Student: The target is the HPt domain of the sensor protein EvgS from Escherichia coli O157:H7: DLQLMQEILMTFQHETHKDLPAAFHALEAGDNRTFHQCIHRIHGAANILNLQKLINISHQLEITPVSDDSKPEILQLLNSVKEHIAELDQEIAVFCQQNN

The starting design is a 94-residue minibinder: MSPVEEVRELLDFIEEAMRALGWDKMSREERREIERLAEEVVREAKAKGISILEVVRSRKELGPEAKYLTLGAAFYILAEEFLEVLIAEEAAAN

The two are predicted to dock like this:
């Protein structure tokens, strides 16, 4: 029964889809602690899947202090995270479809 | 829940998913082969900078159950590596 392993993959998707909008909202609200928590969780998922681009981008977000000066860079990095999460969605979908 | 606790729960879930695929009923030699394949998957993924999903998917000789077992073993390797990083980070913060 391979459904439990597929469920693990869906959990990765669910958590990153929850964490990314939460990161955007926390940034807008000035809630830097919540922002960094969301980024830490995305970074963790990237490590476990060996998503090198997402690892690098989320690490850059972790080490960039939040300020009015850095906010444009942070938003650009978050949009890049969004693109790489969409790539993850495709990889999971192809994997599950191919090995159904 | 702390990051360490989250990864420990993931490891438990991977073990449960592996059991549902018949891990406990496999011979010792069969389990060693899956473990060897998983190590190869992790090594290749790191060397090429690609996901473990892509590496396992490319192993066309594996049927679906073997692919998911190999994937689960590779998840376990990477999750354990990440857990060690998190534990070290918590120790340094204290």

How does it sit on the target?

Tutor: All structures and outcomes here are computed predictions about the interface, not measurements. The binder's helix 1 lies against target L4, M5 and I8. Helix 3 meets target L49, E91 and F95, and the loop before it reaches target N50. Helix 4 spans the site, from Y68 beside target Q6 to F82 beside target N47.

Student: Does I50L strengthen the binder's hold on the target?

Tutor: Yes, predicted binding strengthens. Either residue at this loop position makes a backbone hydrogen bond to target N50, and binder E54 now rests against target E91, but neither contact clearly explains the gain. This design becomes the baseline, which further mutations build on until one improves it.

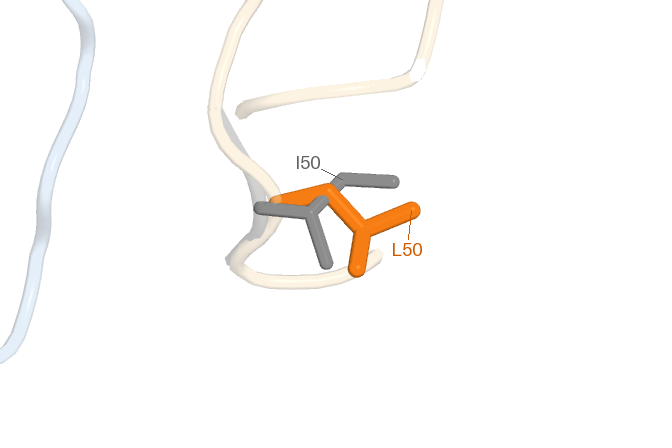
I50L, with no target residue near enough to draw; close-ups show old side chains in gray, new ones in orange and target residues in blue. In every panel, a dashed line is a polar contact in that particular model; only those that persist from model to model count as bonds in the text.

Student: Tell me whether L21H binds better or worse than the baseline.

Tutor: Far worse, in the prediction. L21 in helix 1 touches target L2 and M5. Histidine trades these for a hydrogen bond to target Q3, and neighboring binder residues lose contacts too. That patch seems to need a nonpolar partner.

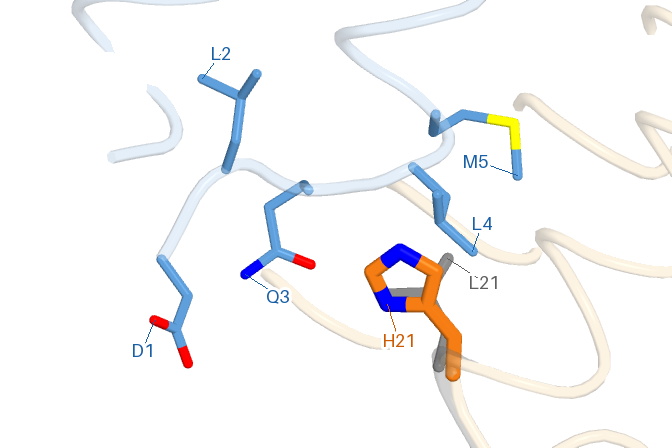
L21H beside target L2, Q3 and M5.

Student: I only have budget for designs that improve binding. Does E16Y qualify?

Tutor: It doesn't; predicted binding is flat. Glutamate and tyrosine both lean on target L4 from helix 1, so the ring finds no new partner.

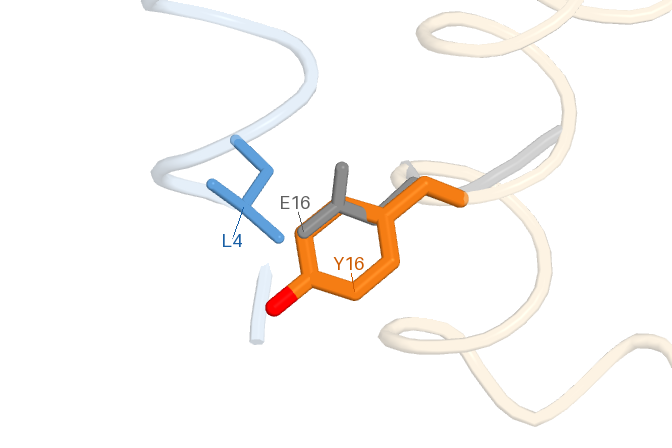
E16Y beside target L4.

Student: Do F13Y, K67H and Y68I together strengthen the hold?

Tutor: No, modelled binding gets much weaker. Position 13 still meets target I8, while position 67 loses only faint contacts. Isoleucine at 68 keeps target L2 and M5 but gives up Q6, F95 and N99. Losing the tyrosine's reach is a plausible cause, though it isn't isolated here.

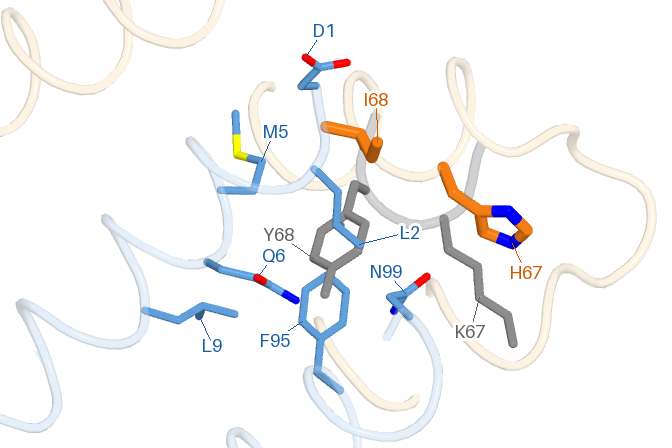
Y68I and K67H with target L2, M5, Q6, F95 and N99.

Student: Is the design with L21M, V56L and L78N better or worse?

Tutor: Neither; predicted binding looks about equal. M21 keeps target L2 and M5, and L56 keeps target F95, as suits swaps between nonpolar residues. N78 stays on target I48 and adds a hydrogen bond to its backbone, with no net gain for the trio.

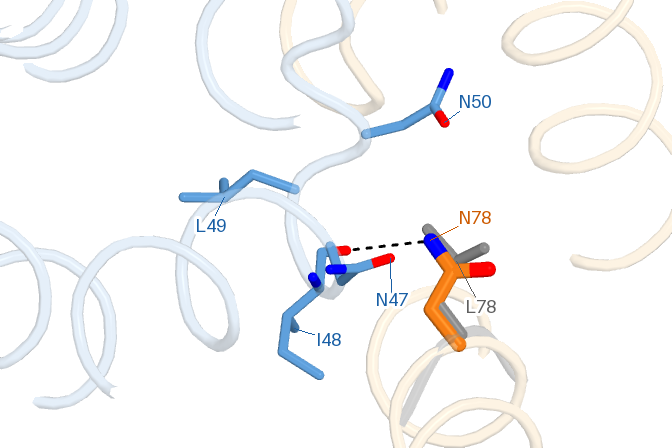
L78N near target N47, I48, L49 and N50.

Student: Would G72V with F82Q and L86S earn a place in my budget?

Tutor: It wouldn't; computed binding goes down. In helix 4, V72 meets target M5 more fully, and position 86 has no lasting contact either way. Q82 keeps target N47 but loses H43 and G44. Helix 1 also sheds contacts with target L4 and M5, perhaps because the binder shifts, but no single mutation can be blamed.

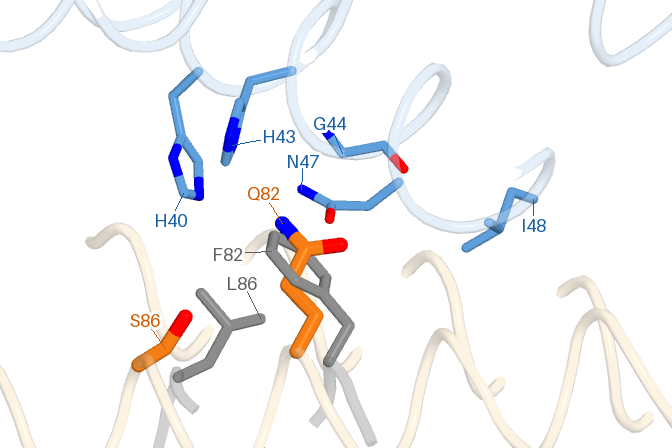
F82Q and L86S with target H40, H43, G44 and N47.

Student: Does Y68F alone tighten the hold?

Tutor: No, predicted binding gets weaker. The ring still lies among target L2, M5, Q6, F95 and N99, but without the hydroxyl it cannot hydrogen bond to Q6. That bond appears to matter.

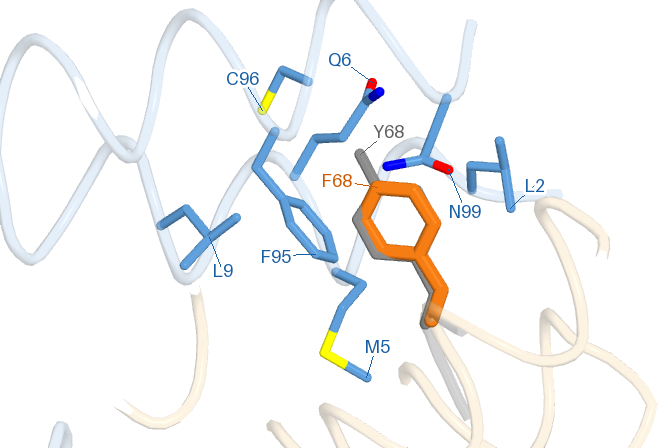
Y68F among target L2, M5, Q6, F95 and N99.

Student: Does M18I leave binding better or worse?

Tutor: Neither, by prediction. The shorter, branched isoleucine only grazes target M5, which methionine reaches from helix 1, so that particular contact looks dispensable.

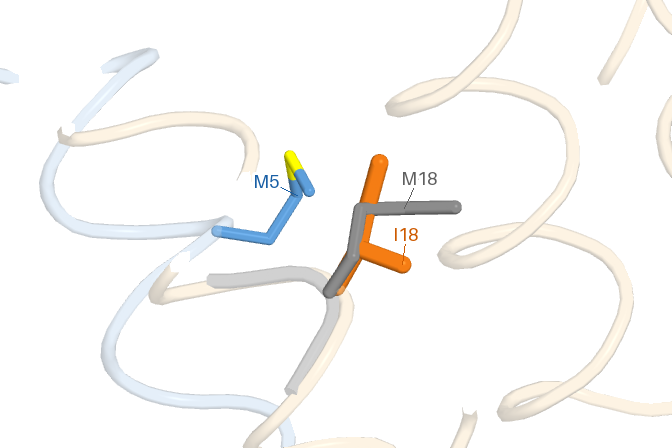
M18I beside target M5.

Student: Is E65R worth paying for?

Tutor: No, expected binding is flat. Either side chain just brushes target L2 from helix 4, so reversing the charge probably has little to act on.

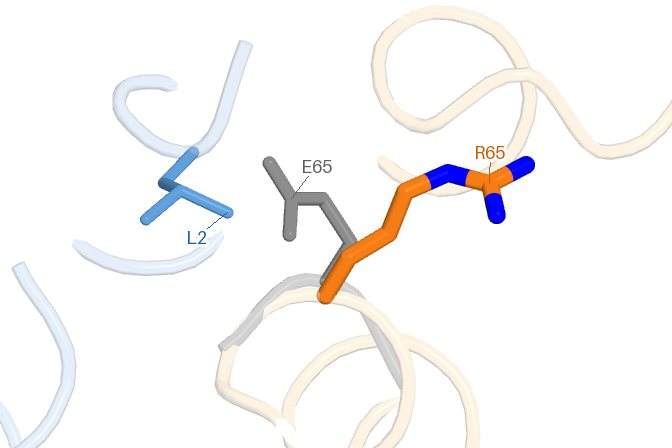
E65R near target L2.

Student: Does L53E strengthen binding?

Tutor: No, it is predicted to be far weaker. L53 in helix 3 nestles among target L9, L49, E91, I92 and F95. With glutamate, the binder cannot be placed reliably, so its new contacts are unknown. Burying a negative charge in a largely oily pocket, next to target E91, is probably costly.

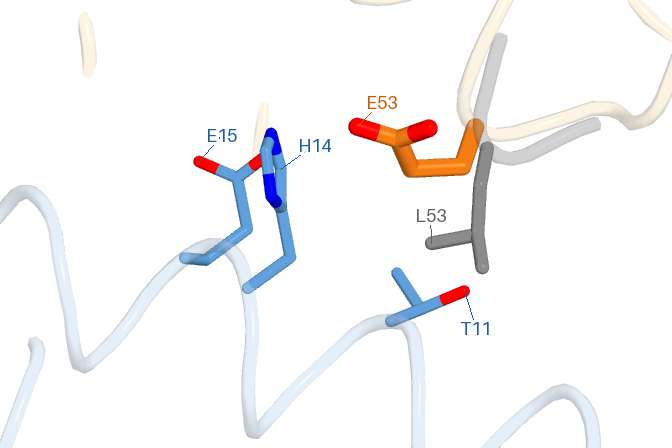
L53E with target T11, H14 and E15, the old binder overlaid on the new pose.

Student: How does K67S compare with the baseline?

Tutor: Modelled binding looks about equal. Lysine skims target F95 and N99, while serine hydrogen bonds to N99. That bond may do little more than replace one with water.

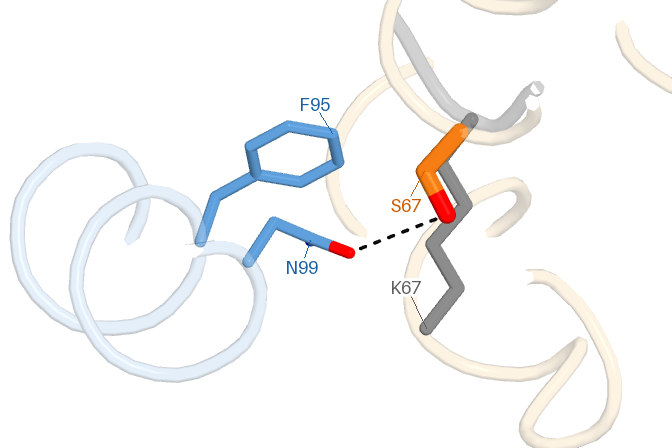
K67S near target F95 and N99.

Student: Does combining F13K, A17V and Y68F qualify for the budget?

Tutor: It doesn't; predicted binding drops sharply. In helix 1, K13 adds a salt bridge to target E7 and V17 reaches target I8, but binder A20 loses its backbone bond to target D1. F68 loses target Q6. Y68F alone costs less, which suggests the helix 1 mutations add harm despite their new contacts.

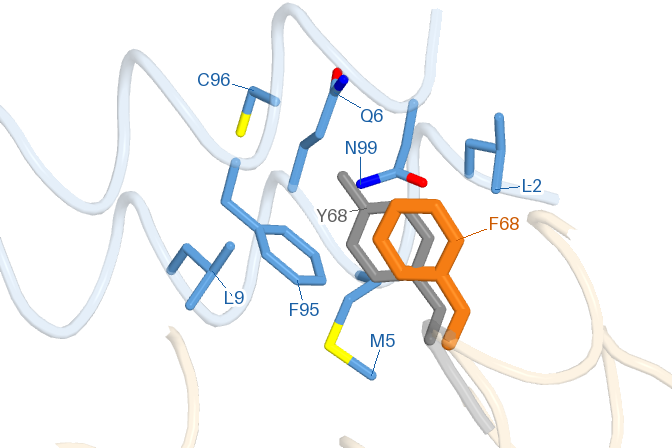
Y68F in the combined design, with target L2, M5, Q6, F95 and N99.

Student: Does E65L improve the hold?

Tutor: No, computed binding stays roughly where it is. Leucine loses even the glancing contact with target L2. As with arginine, this position seems to contribute little.

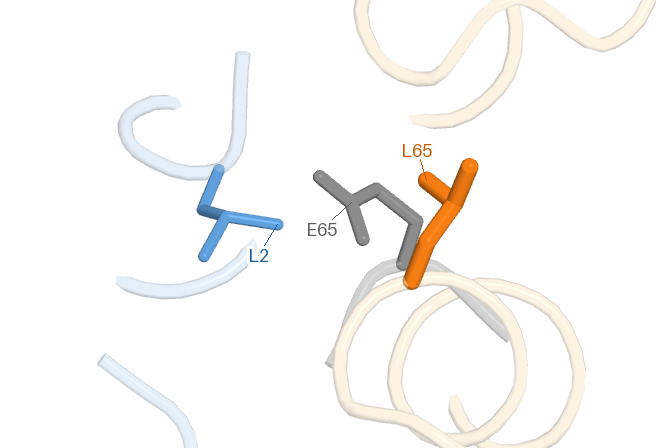
E65L near target L2.

Student: Tell me whether L21W, I52F and Y68F together do better or worse.

Tutor: Far worse in the prediction, with no trustworthy placement of the binder. In the baseline, L21 meets target L2 and M5, and I52 lies against target L49, sharing a backbone hydrogen bond. Bulky rings may crowd those sites, compounding the missing hydroxyl at 68, but the causes can't be separated.

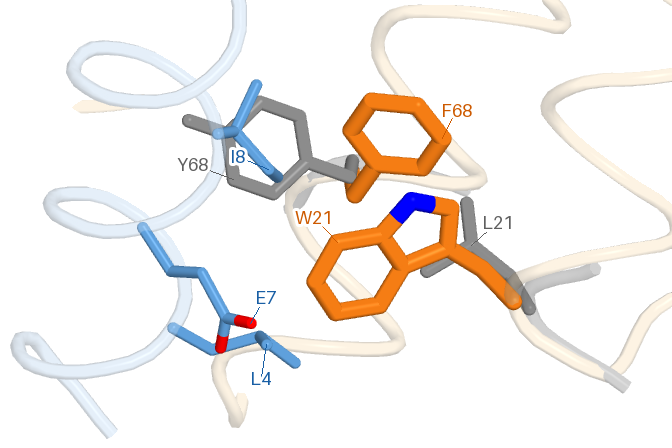
Y68F and L21W with target L4, E7 and I8, the old binder overlaid on the new pose.

Student: Should I spend anything on G49N?

Tutor: No, predicted binding is flat. Asparagine turns the loop's faint touch on target Q52 into a fuller contact, apparently too minor to matter.

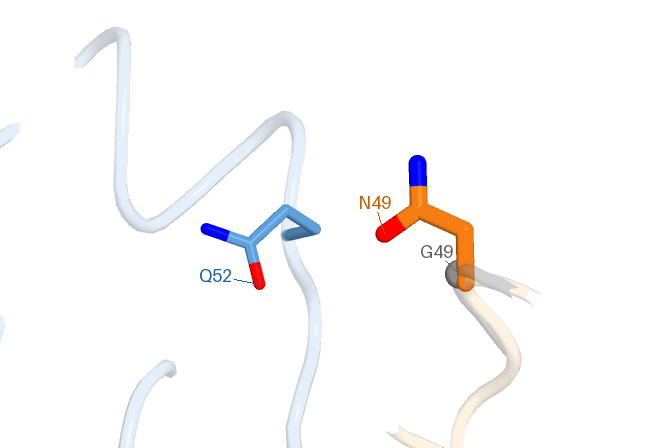
G49N beside target Q52.

Student: Does S51Y strengthen the hold?

Tutor: No, modelled binding weakens. This loop serine hydrogen bonds to target E91. Tyrosine instead bonds to target E87 and lies against target L51 and E91, while binder I52 stops packing against target L49. The larger ring may unsettle the neighboring fit.

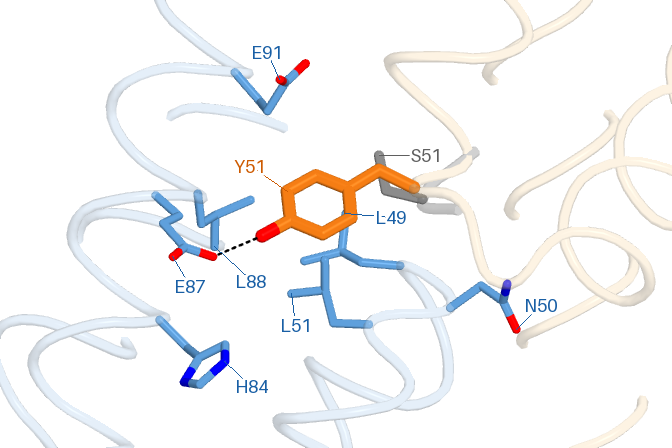
S51Y with target L49, L51, E87 and E91.

Student: Is binding better or worse with E6W, A45L and G49N?

Tutor: Worse, as predicted from the structure. W6 swaps a faint touch on target R41 for packing against F12 and I48, L45 adds packing on target N50, and N49 meets target Q52. However, binder L78 loses target I48, and R57 loses target V94. G49N alone is neutral, so suspicion falls on the other two or the combination.

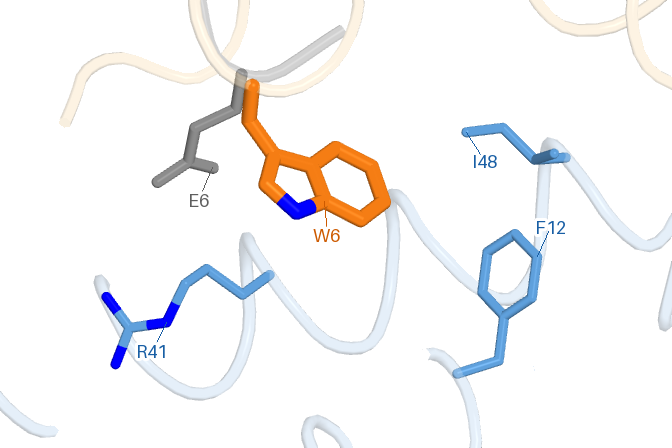
E6W with target F12, R41 and I48.

Student: Does the design with K46H, L50N and L78T qualify?

Tutor: It qualifies; predicted binding goes up, and all three mutations enter the baseline. H46 in helix 2 still only brushes target N50, and the binder's own N50 keeps the backbone bond to it. T78 stays against target I48 and adds a hydrogen bond to its backbone. That may help, but N78 makes such a bond in a design with no gain, so the credit stays with the group.

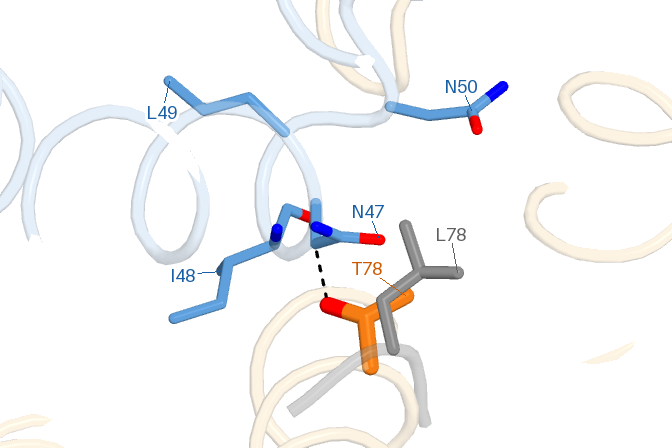
L78T near target N47, I48, L49 and N50.

Student: Does F82E strengthen the hold?

Tutor: Yes, slightly, by prediction, and it joins the baseline. Phenylalanine rests on target G44 and N47. Glutamate keeps G44, touches target I48 and hydrogen bonds to N47, while binder E89 gains a bond to target H40. The carboxylate seems to suit the N47 amide; glutamine, in its earlier combination, makes no such bond.

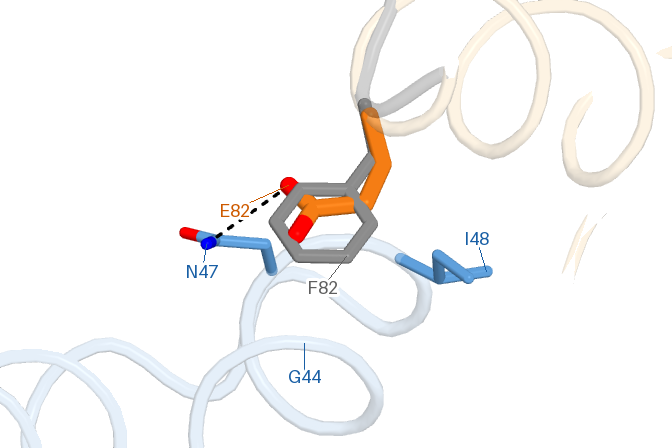
F82E with target G44, N47 and I48.

Student: Which design is best overall?

Tutor: That one, carrying K46H, I50N, L78T and F82E relative to the start, and predicted to bind far better than the starting design: MSPVEEVRELLDFIEEAMRALGWDKMSREERREIERLAEEVVREAHAKGNSILEVVRSRKELGPEAKYLTLGAAFYITAEEELEVLIAEEAAAN

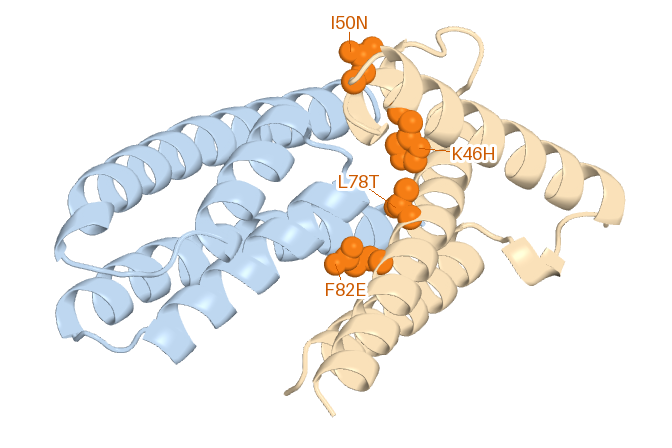
The final complex, with the target pale blue, the binder pale orange and side chains that differ from the start as orange spheres.

Student: So what does this target want from a binder?

Tutor: The predictions favor a nonpolar core with well-placed hydrogen bonds around it. They favor leucine at binder position 53 against target L9 and F95, and tyrosine at 68 for both its ring and its bond to target Q6. Position 21, beside target L2, suits leucine and seems to tolerate methionine. Binder L71 and F75 also line the core, though no design varies them.

Around that core, they favor a small serine at 51 bonding to target E91, glutamate at 82 bonding to target N47, and the binder's H46, N50 and T78 as a set. The single mutations at 16, 18, 49, 65 and 67 make little difference. The predictions disfavor a negative charge at 53, histidine at 21, a bulky ring at 51 and loss of the hydroxyl at 68, and they seldom reward new contacts bought at the expense of the existing fit.